The target is a GGDEF domain-containing protein from an unclassified member of candidate division Zixibacteria: MDNLVNGRKKCGSFAGLINYELKRAERYRIFLSLVVLNVGPILELGGNGLLSKEPEKEKFLGDLRETLKGTIRDVDLLSGHTGFKIGLLLPETPRQGAEAAARRISELVYGFCSDYFKKPADYLVPVEISSFPDASGARSIASYIEDFETIN

The starting design is a 66-residue minibinder: SESAAERDARFQRFKAEFLEEIKPMTADEARKHLRELTVQKAGQFTNEHYAELHAANLAVVKEKEQ

Predicted structure:
């Protein structure tokens, strides 16, 4: 599927990382969680025009991702902003830990946005949490793979 | 397991309770309360439900800011 570049195979999409970590979790019976934030409302509403152009949106999302990256463990995996979603894959993390992480990350996102736009947030950042093993009947981690497939 | 109709009925009860909870709150408290609940209740309702709850909350927040 992928062609070789400089003698090695190109890979590393977030979807591929989800699939890899999920297979490891299933094989070795370890916890895994995924937190997904929908940043679409921020891009539509957050700037009163400050994010009207694509370079402005890309800079905002890049700055947001850098802020989030500074607050997670080295083993945690943070997606790009594919489809206006940001994914956080949490190895060895049961649902309870993912809920705590989602709470912290959500507060950071709202704080970042309020500082960035210099006003209170009037938008909701939807949060989804999925865990292995699945105890809640929520959408499975595997079902999110399509949400994060690479666009080229 | 829960049907879509049962989930909607449960959501409508939750929404009613939520709107009662935010009545004594300030606008900022109501914003924060919604954010906390959407994480706490993540996966329990559909995205359309959360959008409906947000729209209802925002209407109340705007009234409080008058």
């Amino acid at each position: 599927m992928d062609n070789l570049v400089n003698g090695r195979k190109k890979c590393g999409s977030f979807a591929g990382l989800i699939n890899y970590e999920l297979k490891r979790a299933e094989r070795y019976r370890i916890f895994l969680s995924l937190v997904v934030l929908n940043v679409g409302p921020i891009l539509e509403l957050g700037g009163n025009g400050l994010l009207s152009k694509e370079p402005e949106k890309e800079k905002f999302l890049g700055d947001l991702r850098e802020t989030l990256k500074g607050t997670i463990r080295d083993v945690d995996l943070l997606s790009g902003h594919t489809g206006f979603k940001i994914g956080l894959l949490l190895p060895e993390t049961p649902r309870q830990g993912a809920e705590a992480a989602a709470r912290r990350i959500s507060e950071l996102v709202y704080g970042f946005c309020s500082d960035y736009f210099k006003k209170p947030a009037d938008y909701l950042v939807p949060v989804e949490i999925s865990s292995f093993p699945d105890a809640s009947g929520a959408r499975s981690i595997a079902s999110y793979i399509e949400d994060f497939e690479t666009i080229n | 397991s829960e049907s879509a109709a049962e989930r909607d009925a449960r959501f409508q009860r939750f929404k009613a309770e939520f709107l009662e909870e935010i009545k004594p709150m300030t606008a900022d408290e109501a914003r924060k309360h919604l954010r906390e609940l959407t994480v706490q209740k993540a996966g329990q309702f559909t995205n359309e439900h959360y959008a409906e709850l947000h729209a209802a909350n925002l209407a109340v927040v705007k009234e409080k800011e008058q």

The site combines a target helix bearing Ala102, Arg103 and Tyr110 with a loop, Asp122 to Pro126, that leads into a strand at Val127. The binder meets it with its second and third helices and the loop between them. All structures and outcomes here are computed, so experiments could tell a different story. Each round is compared with the current lead, initially the starting design.

Round 1. Should we worry that R35V might damage binding?

Prediction: Yes, binding is expected to worsen. Arg35, on the binder's second helix, rests against target Tyr110 and hydrogen-bonds to the backbone of Ala121. With valine, no reliable complex emerges, plausibly because its short side chain has neither the reach nor the polar tip of arginine.

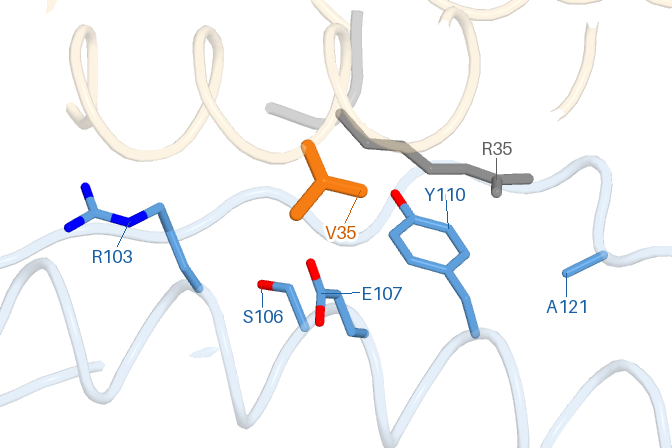
R35V, with the old side chain gray, the new one orange, and target residues, including Tyr110 and Ala121, blue. These views use one predicted model apiece and draw its polar contacts as dashes; the description keeps to bonds found in a majority of the models.

Round 2. Would R35Y/A42Q/N47E/H54L loosen the binder's grip?

Prediction: Yes, it should weaken binding. Besides Arg35, this replaces the binder's loop residue Ala42, which touches target Ile129, and third-helix His54, which lies against target Tyr123 and Leu124. Binder Asn47 has no steady partner. The variant cannot be placed with confidence, and no single substitution can be blamed.

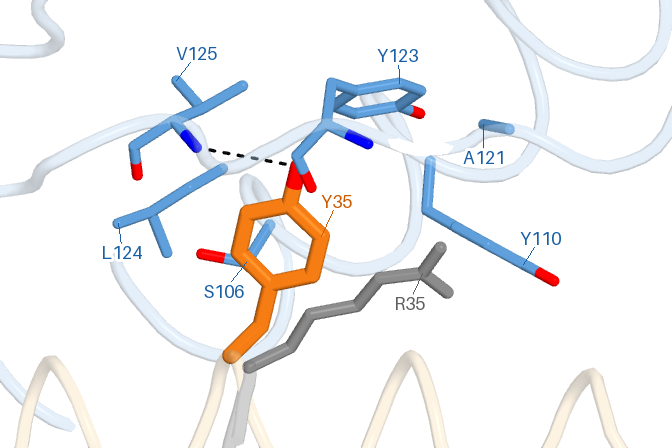
R35Y near target Tyr110, Ala121 and Leu124.

Round 3. Is R35K/A42P harmful or helpful to the complex?

Prediction: Roughly neutral, so the current lead stays. Binder Lys35 still meets target Tyr110 but lacks arginine's hydrogen bond, while Pro42 touches target Ala102, Arg103, Val127 and Ile129. The binder shifts, moving its Val39 from target Ala102 and Val127 toward Ser106, Glu107 and Tyr110. Gains and losses appear to cancel.

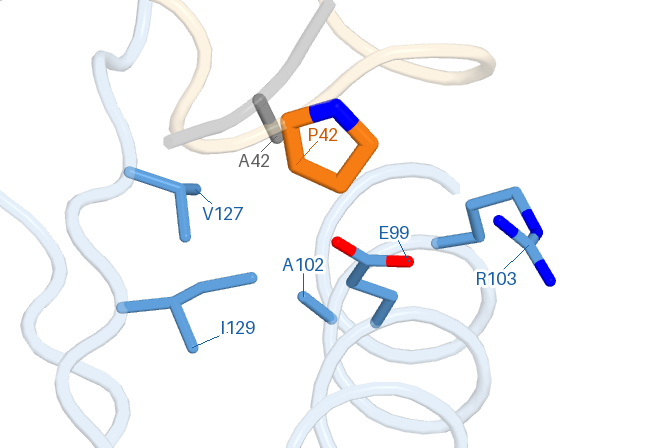
A42P near target Ala102, Arg103, Val127 and Ile129, with the old binder laid onto the new pose.

Round 4. What does R31F/E36Q/V39E/N47T do to the bound state?

Prediction: It is destabilised. In the current lead, binder Arg31 and Glu36 form salt bridges from the second helix to target Asp122 and Arg103, respectively. Binder Val39 sits against target Ala102, Arg103 and Val127. Removing both bridging charges and putting a carboxylate in place of that valine could each be costly, but the variant's pose is too uncertain to say.

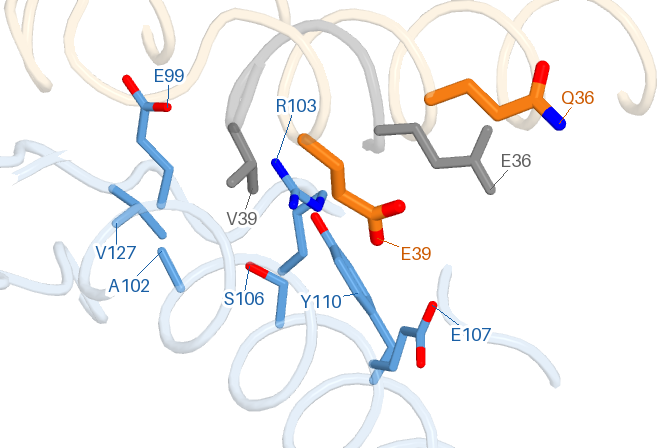
V39E and E36Q beside target Ala102, Arg103, Glu107 and Val127.

Round 5. Is L58H a reason to worry about binding?

Prediction: No, computed binding is about the same, and the substitution is not kept. Leu58, on the binder's third helix, touches target Asp122, whereas histidine finds no lasting partner. Binder Val39 also loses target Val127. Neither contact seems essential.

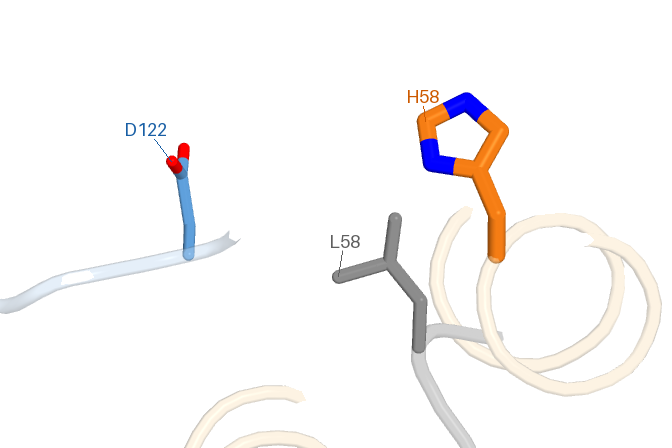
L58H beside target Asp122.

Round 6. Would L34A/R35K/E36K/A42S hurt the binder's hold on the target?

Prediction: Yes, weaker binding is expected, with no dependable pose. The binder gives up the leucine that meets target Leu124, and its Ala42, beside target Ile129, turns polar. E36K replaces the partner of target Arg103 with a like charge. Repulsion is a reasonable suspect, though it is not tested alone.

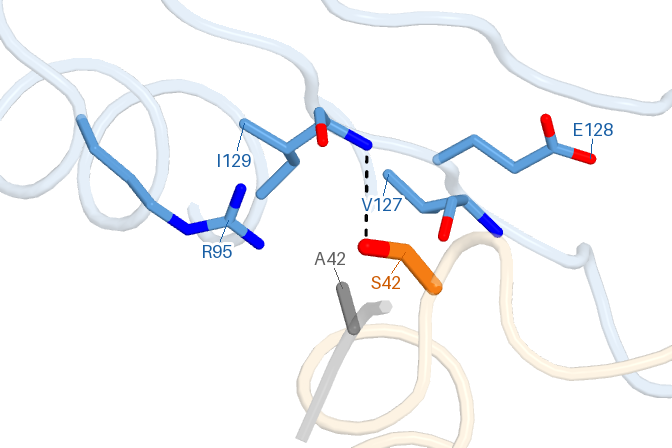
A42S near target Val127, Glu128 and Ile129.

Round 7. Does Y50W/N57L help or harm the complex?

Prediction: It harms it. Both positions lie on the binder's third helix, where Tyr50 only grazes target Leu124 and Asn57 makes no steady contact. The variant has no trustworthy placement, and these sparse contacts do not explain why.

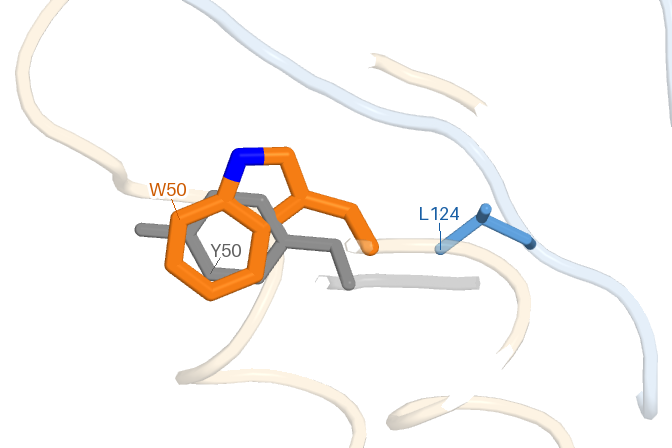
Y50W beside target Leu124.

Round 8. How does the bound state respond to R35Y/A42V/Y50K/L58Y?

Prediction: It becomes less stable. The substitutions alter binder side chains facing target Tyr110, Ile129, Leu124 and Asp122, respectively, and leave the docking uncertain. Losing binder Arg35 may contribute, as round 1 suggests, but the other changes could matter too.

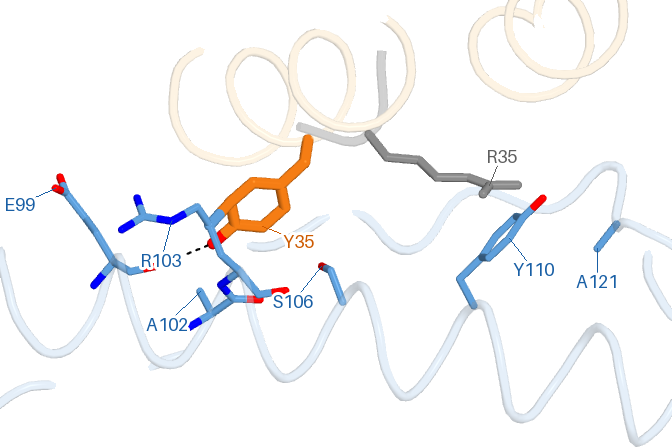
R35Y near target Ser106, Tyr110 and Ala121.

Round 9. Should we worry that N47L/A51K might damage binding?

Prediction: No, modelled binding improves greatly, and this becomes the current lead. Neither Asn47 nor Ala51, on the binder's third helix, has a steady target contact. Now Leu47 lies against target Pro126, and Lys51 is long enough to form a salt bridge with target Glu44.

In the binder's loop, Gly43 also gains a backbone-to-backbone hydrogen bond with target Val127. Binder Leu34 and Thr38 ease away from target Leu124, and Val39 from target Val127. The new contacts apparently outweigh these losses, though the two substitutions share the credit.

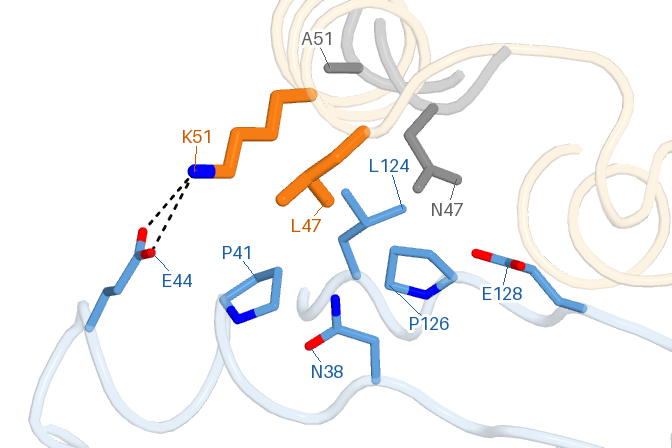
N47L and A51K with target Pro41, Glu44 and Pro126.

Round 10. Would T38V weaken the binder's grip?

Prediction: No, it should improve it, and it is carried forward. Thr38, on the binder's second helix, only brushes target Tyr110, Leu124, Val125 and Val127, while valine settles against Pro126. Swapping a hydroxyl for a methyl preserves the branched shape and probably suits these largely nonpolar surroundings better.

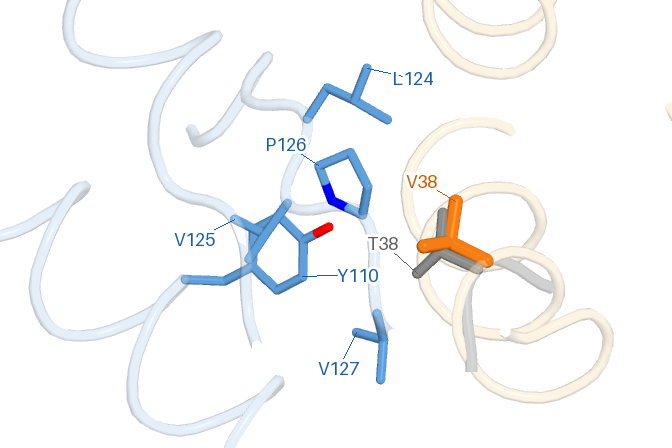
T38V among target Tyr110, Leu124, Val125, Pro126 and Val127.

Round 11. Is L37N/K41Y/L47T/Y50W helpful or harmful to the complex?

Prediction: Helpful, and all four join the current lead. At binder position 47, leucine's contact with target Pro126 gives way to a hydrogen bond from threonine to target Asn38. At position 50, tyrosine rests on target Leu124, while the broader tryptophan covers both Leu124 and Pro126. Binder Val38 gains target Val127, and Lys51 gains target Pro41. Binder positions 37 and 41 have no steady contact before or after.

Y50W also appears in the unfavorable round 7, so its value may depend on its neighbours. Neither round isolates it.

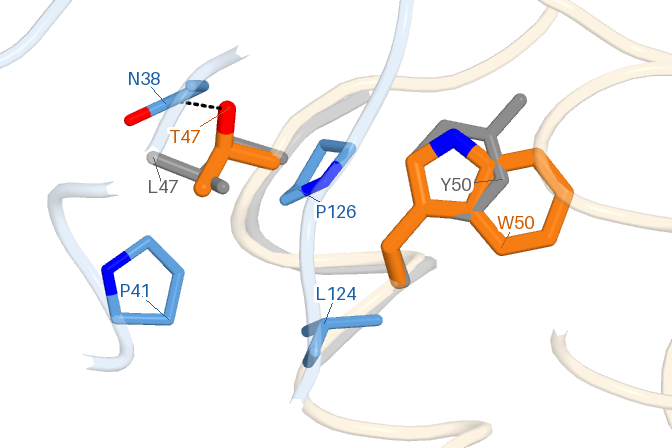
L47T and Y50W with target Asn38, Pro41, Leu124 and Pro126.

Round 12. What is the impact of R31K/A42I on the bound state?

Prediction: It is strongly destabilised. Binder Lys31 touches target Asp122 without arginine's salt bridge. Ala42 fits against the target strand from Val127 to Ile129, but the bulkier isoleucine meets Ala102, Arg103 and Val127 in a shifted pose.

Binder Val39 gains contacts along the target helix, while Val38 loses target Pro126 and Val127 and binder Gly43 loses its hydrogen bond. Extra bulk may be prying the binder's loop off the strand.

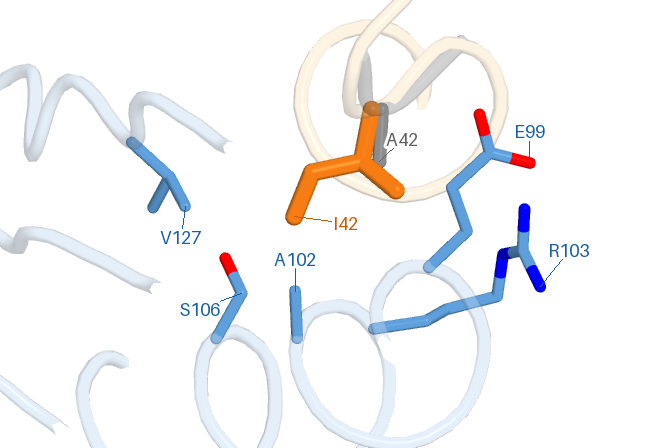
A42I near target Ala102, Arg103 and Val127, with the old binder laid onto the new pose.

Round 13. Is G43F a reason to worry about binding?

Prediction: Yes, computed binding is far worse. The binder loop loses its backbone hydrogen bond to target Val127, and phenylalanine merely skims target Arg95, Ile129 and Ala138. Glycine probably permits a backbone shape or close approach that a large side chain cannot.

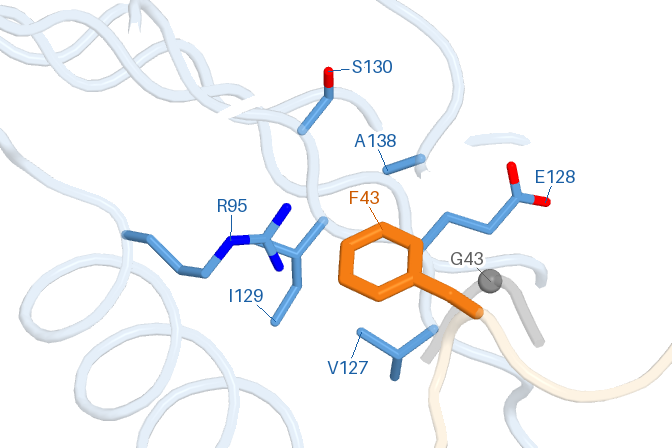
G43F near target Arg95, Val127, Ile129 and Ala138.

Round 14. Would R35W hurt the binder's hold?

Prediction: Yes, it is expected to weaken binding. Binder Trp35 keeps arginine's contact with target Tyr110 and adds Glu107, so contacts alone do not explain the decline. A flexible, positive side chain may suit a spot near that glutamate better than a rigid, neutral ring.

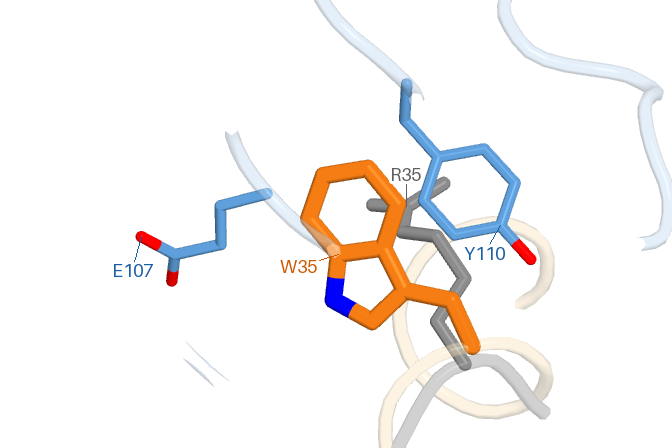
R35W beside target Glu107 and Tyr110.

Round 15. Does L34F/V38I/T47V/K51I harm or help the complex?

Prediction: It harms it. Binder Phe34 gains target Leu124, but Ile38 keeps only Pro126 of valine's target partners. Val47 cannot hydrogen-bond through its side chain to target Asn38, nor can Ile51 pair with target Glu44. The binder's Gly43 bond and Trp50 packing disappear too. Added hydrophobic bulk seems a poor trade for matched polar contacts.

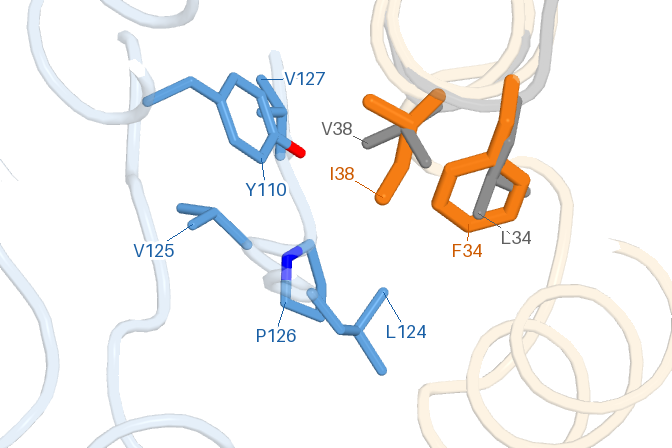
V38I and L34F near target Leu124, Pro126 and Val127.

Round 16. How does R31K/Q40F/H54N/L58I affect the bound state?

Prediction: It becomes much less stable. Binder Lys31 loses the salt bridge to target Asp122, and Asn54 keeps target Leu124 but lacks histidine's hydrogen bond to the Asp122 backbone. Binder Ile58 still touches that aspartate, while Phe40 loses glutamine's faint contact with target Arg103.

The binder's Gly43 bond also goes, and its Trp50 and Lys51 lose some packing. Releasing Asp122 may loosen the wider interface.

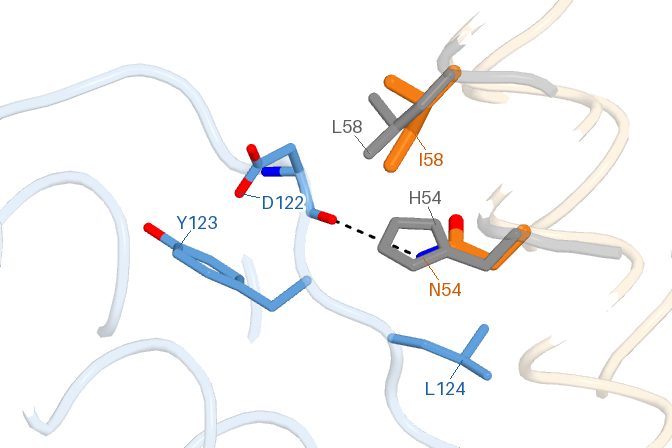
H54N and L58I beside target Asp122, Tyr123 and Leu124.

Round 17. Should we worry that R31Y/K51D might disrupt binding?

Prediction: Yes, modelled binding falls sharply, and no convincing pose is found. Binder Arg31 and Lys51 pair with target Asp122 and Glu44. Tyrosine removes one positive charge and aspartate reverses the other, so lost attraction and new repulsion are likely explanations.

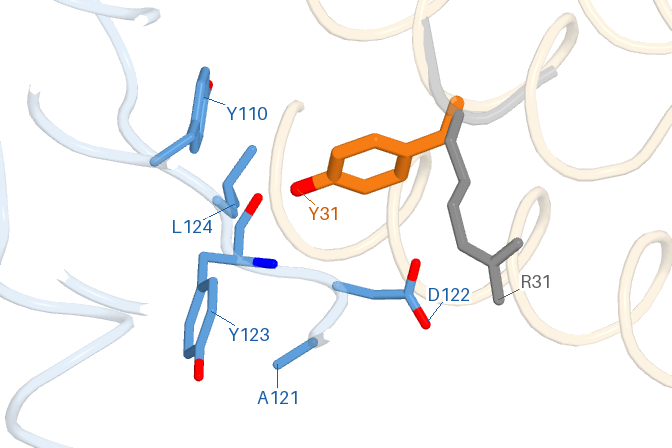
R31Y near target Asp122 and Tyr123, with the variant laid onto the earlier design's pose.

Round 18. Would R31L/V39L loosen the binder's grip?

Prediction: Yes, binding should weaken. Binder Leu31 touches target Asp122 but has no charge to pair with it, while Leu39 adds target Val127 to Ala102 and Arg103. Binder Leu34, Arg35 and Glu36 gain contacts with target Leu124, Tyr123 and Arg103, respectively, yet binder Trp50 and Lys51 both leave Leu124. The gains apparently fail to cover the losses.

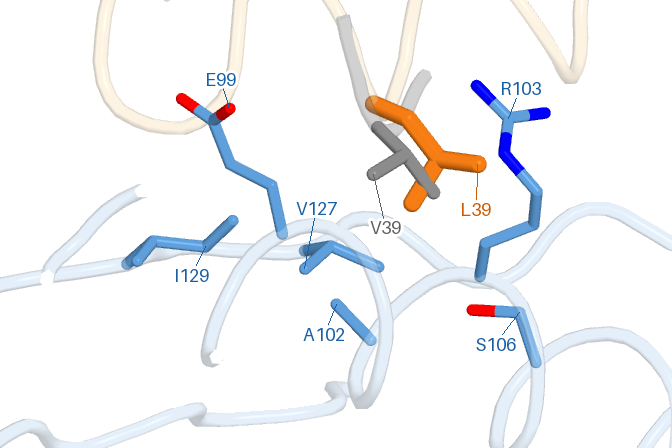
V39L near target Ala102, Arg103 and Val127.

The best design overall comes from round 11. It carries L37N/T38V/K41Y/N47T/Y50W/A51K relative to the start and is predicted to bind far better.

Its sequence is: SESAAERDARFQRFKAEFLEEIKPMTADEARKHLRENVVQYAGQFTTEHWKELHAANLAVVKEKEQ

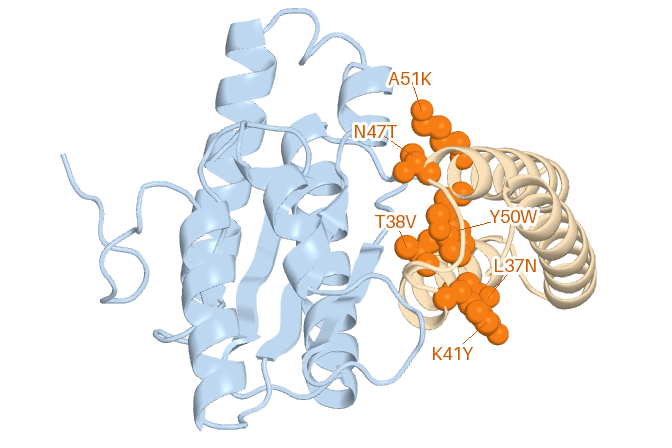
The final complex, with the target pale blue, the binder pale orange and side chains that differ from the start as orange spheres.

So what does this target want? The predictions favor a nonpolar centre flanked by matched charges. In the centre, a compact valine at binder position 38 and a broad tryptophan at 50 cover target Leu124, Pro126 and Val127, while binder Val39 meets target Ala102 and Arg103. On the flanks, binder Arg31 pairs with target Asp122, and Lys51 with target Glu44. Lysine at 31 does not reproduce that bridge, although this position is never changed alone.

They also favor a long, positive side chain at binder position 35 against target Tyr110, and hydrogen-bonding residues at 47 and 54 for target Asn38 and the Asp122 backbone. The binder's loop does best small, with Ala42 against the target strand and Gly43 bonded to the backbone of target Val127.

The clearest things to avoid, each tested alone, are phenylalanine at binder position 43 and valine or tryptophan at 35. Combined substitutions also argue against removing the positive charges at 31 and 51, putting a bulky residue at 42, or exchanging polar partners for extra hydrophobic surface.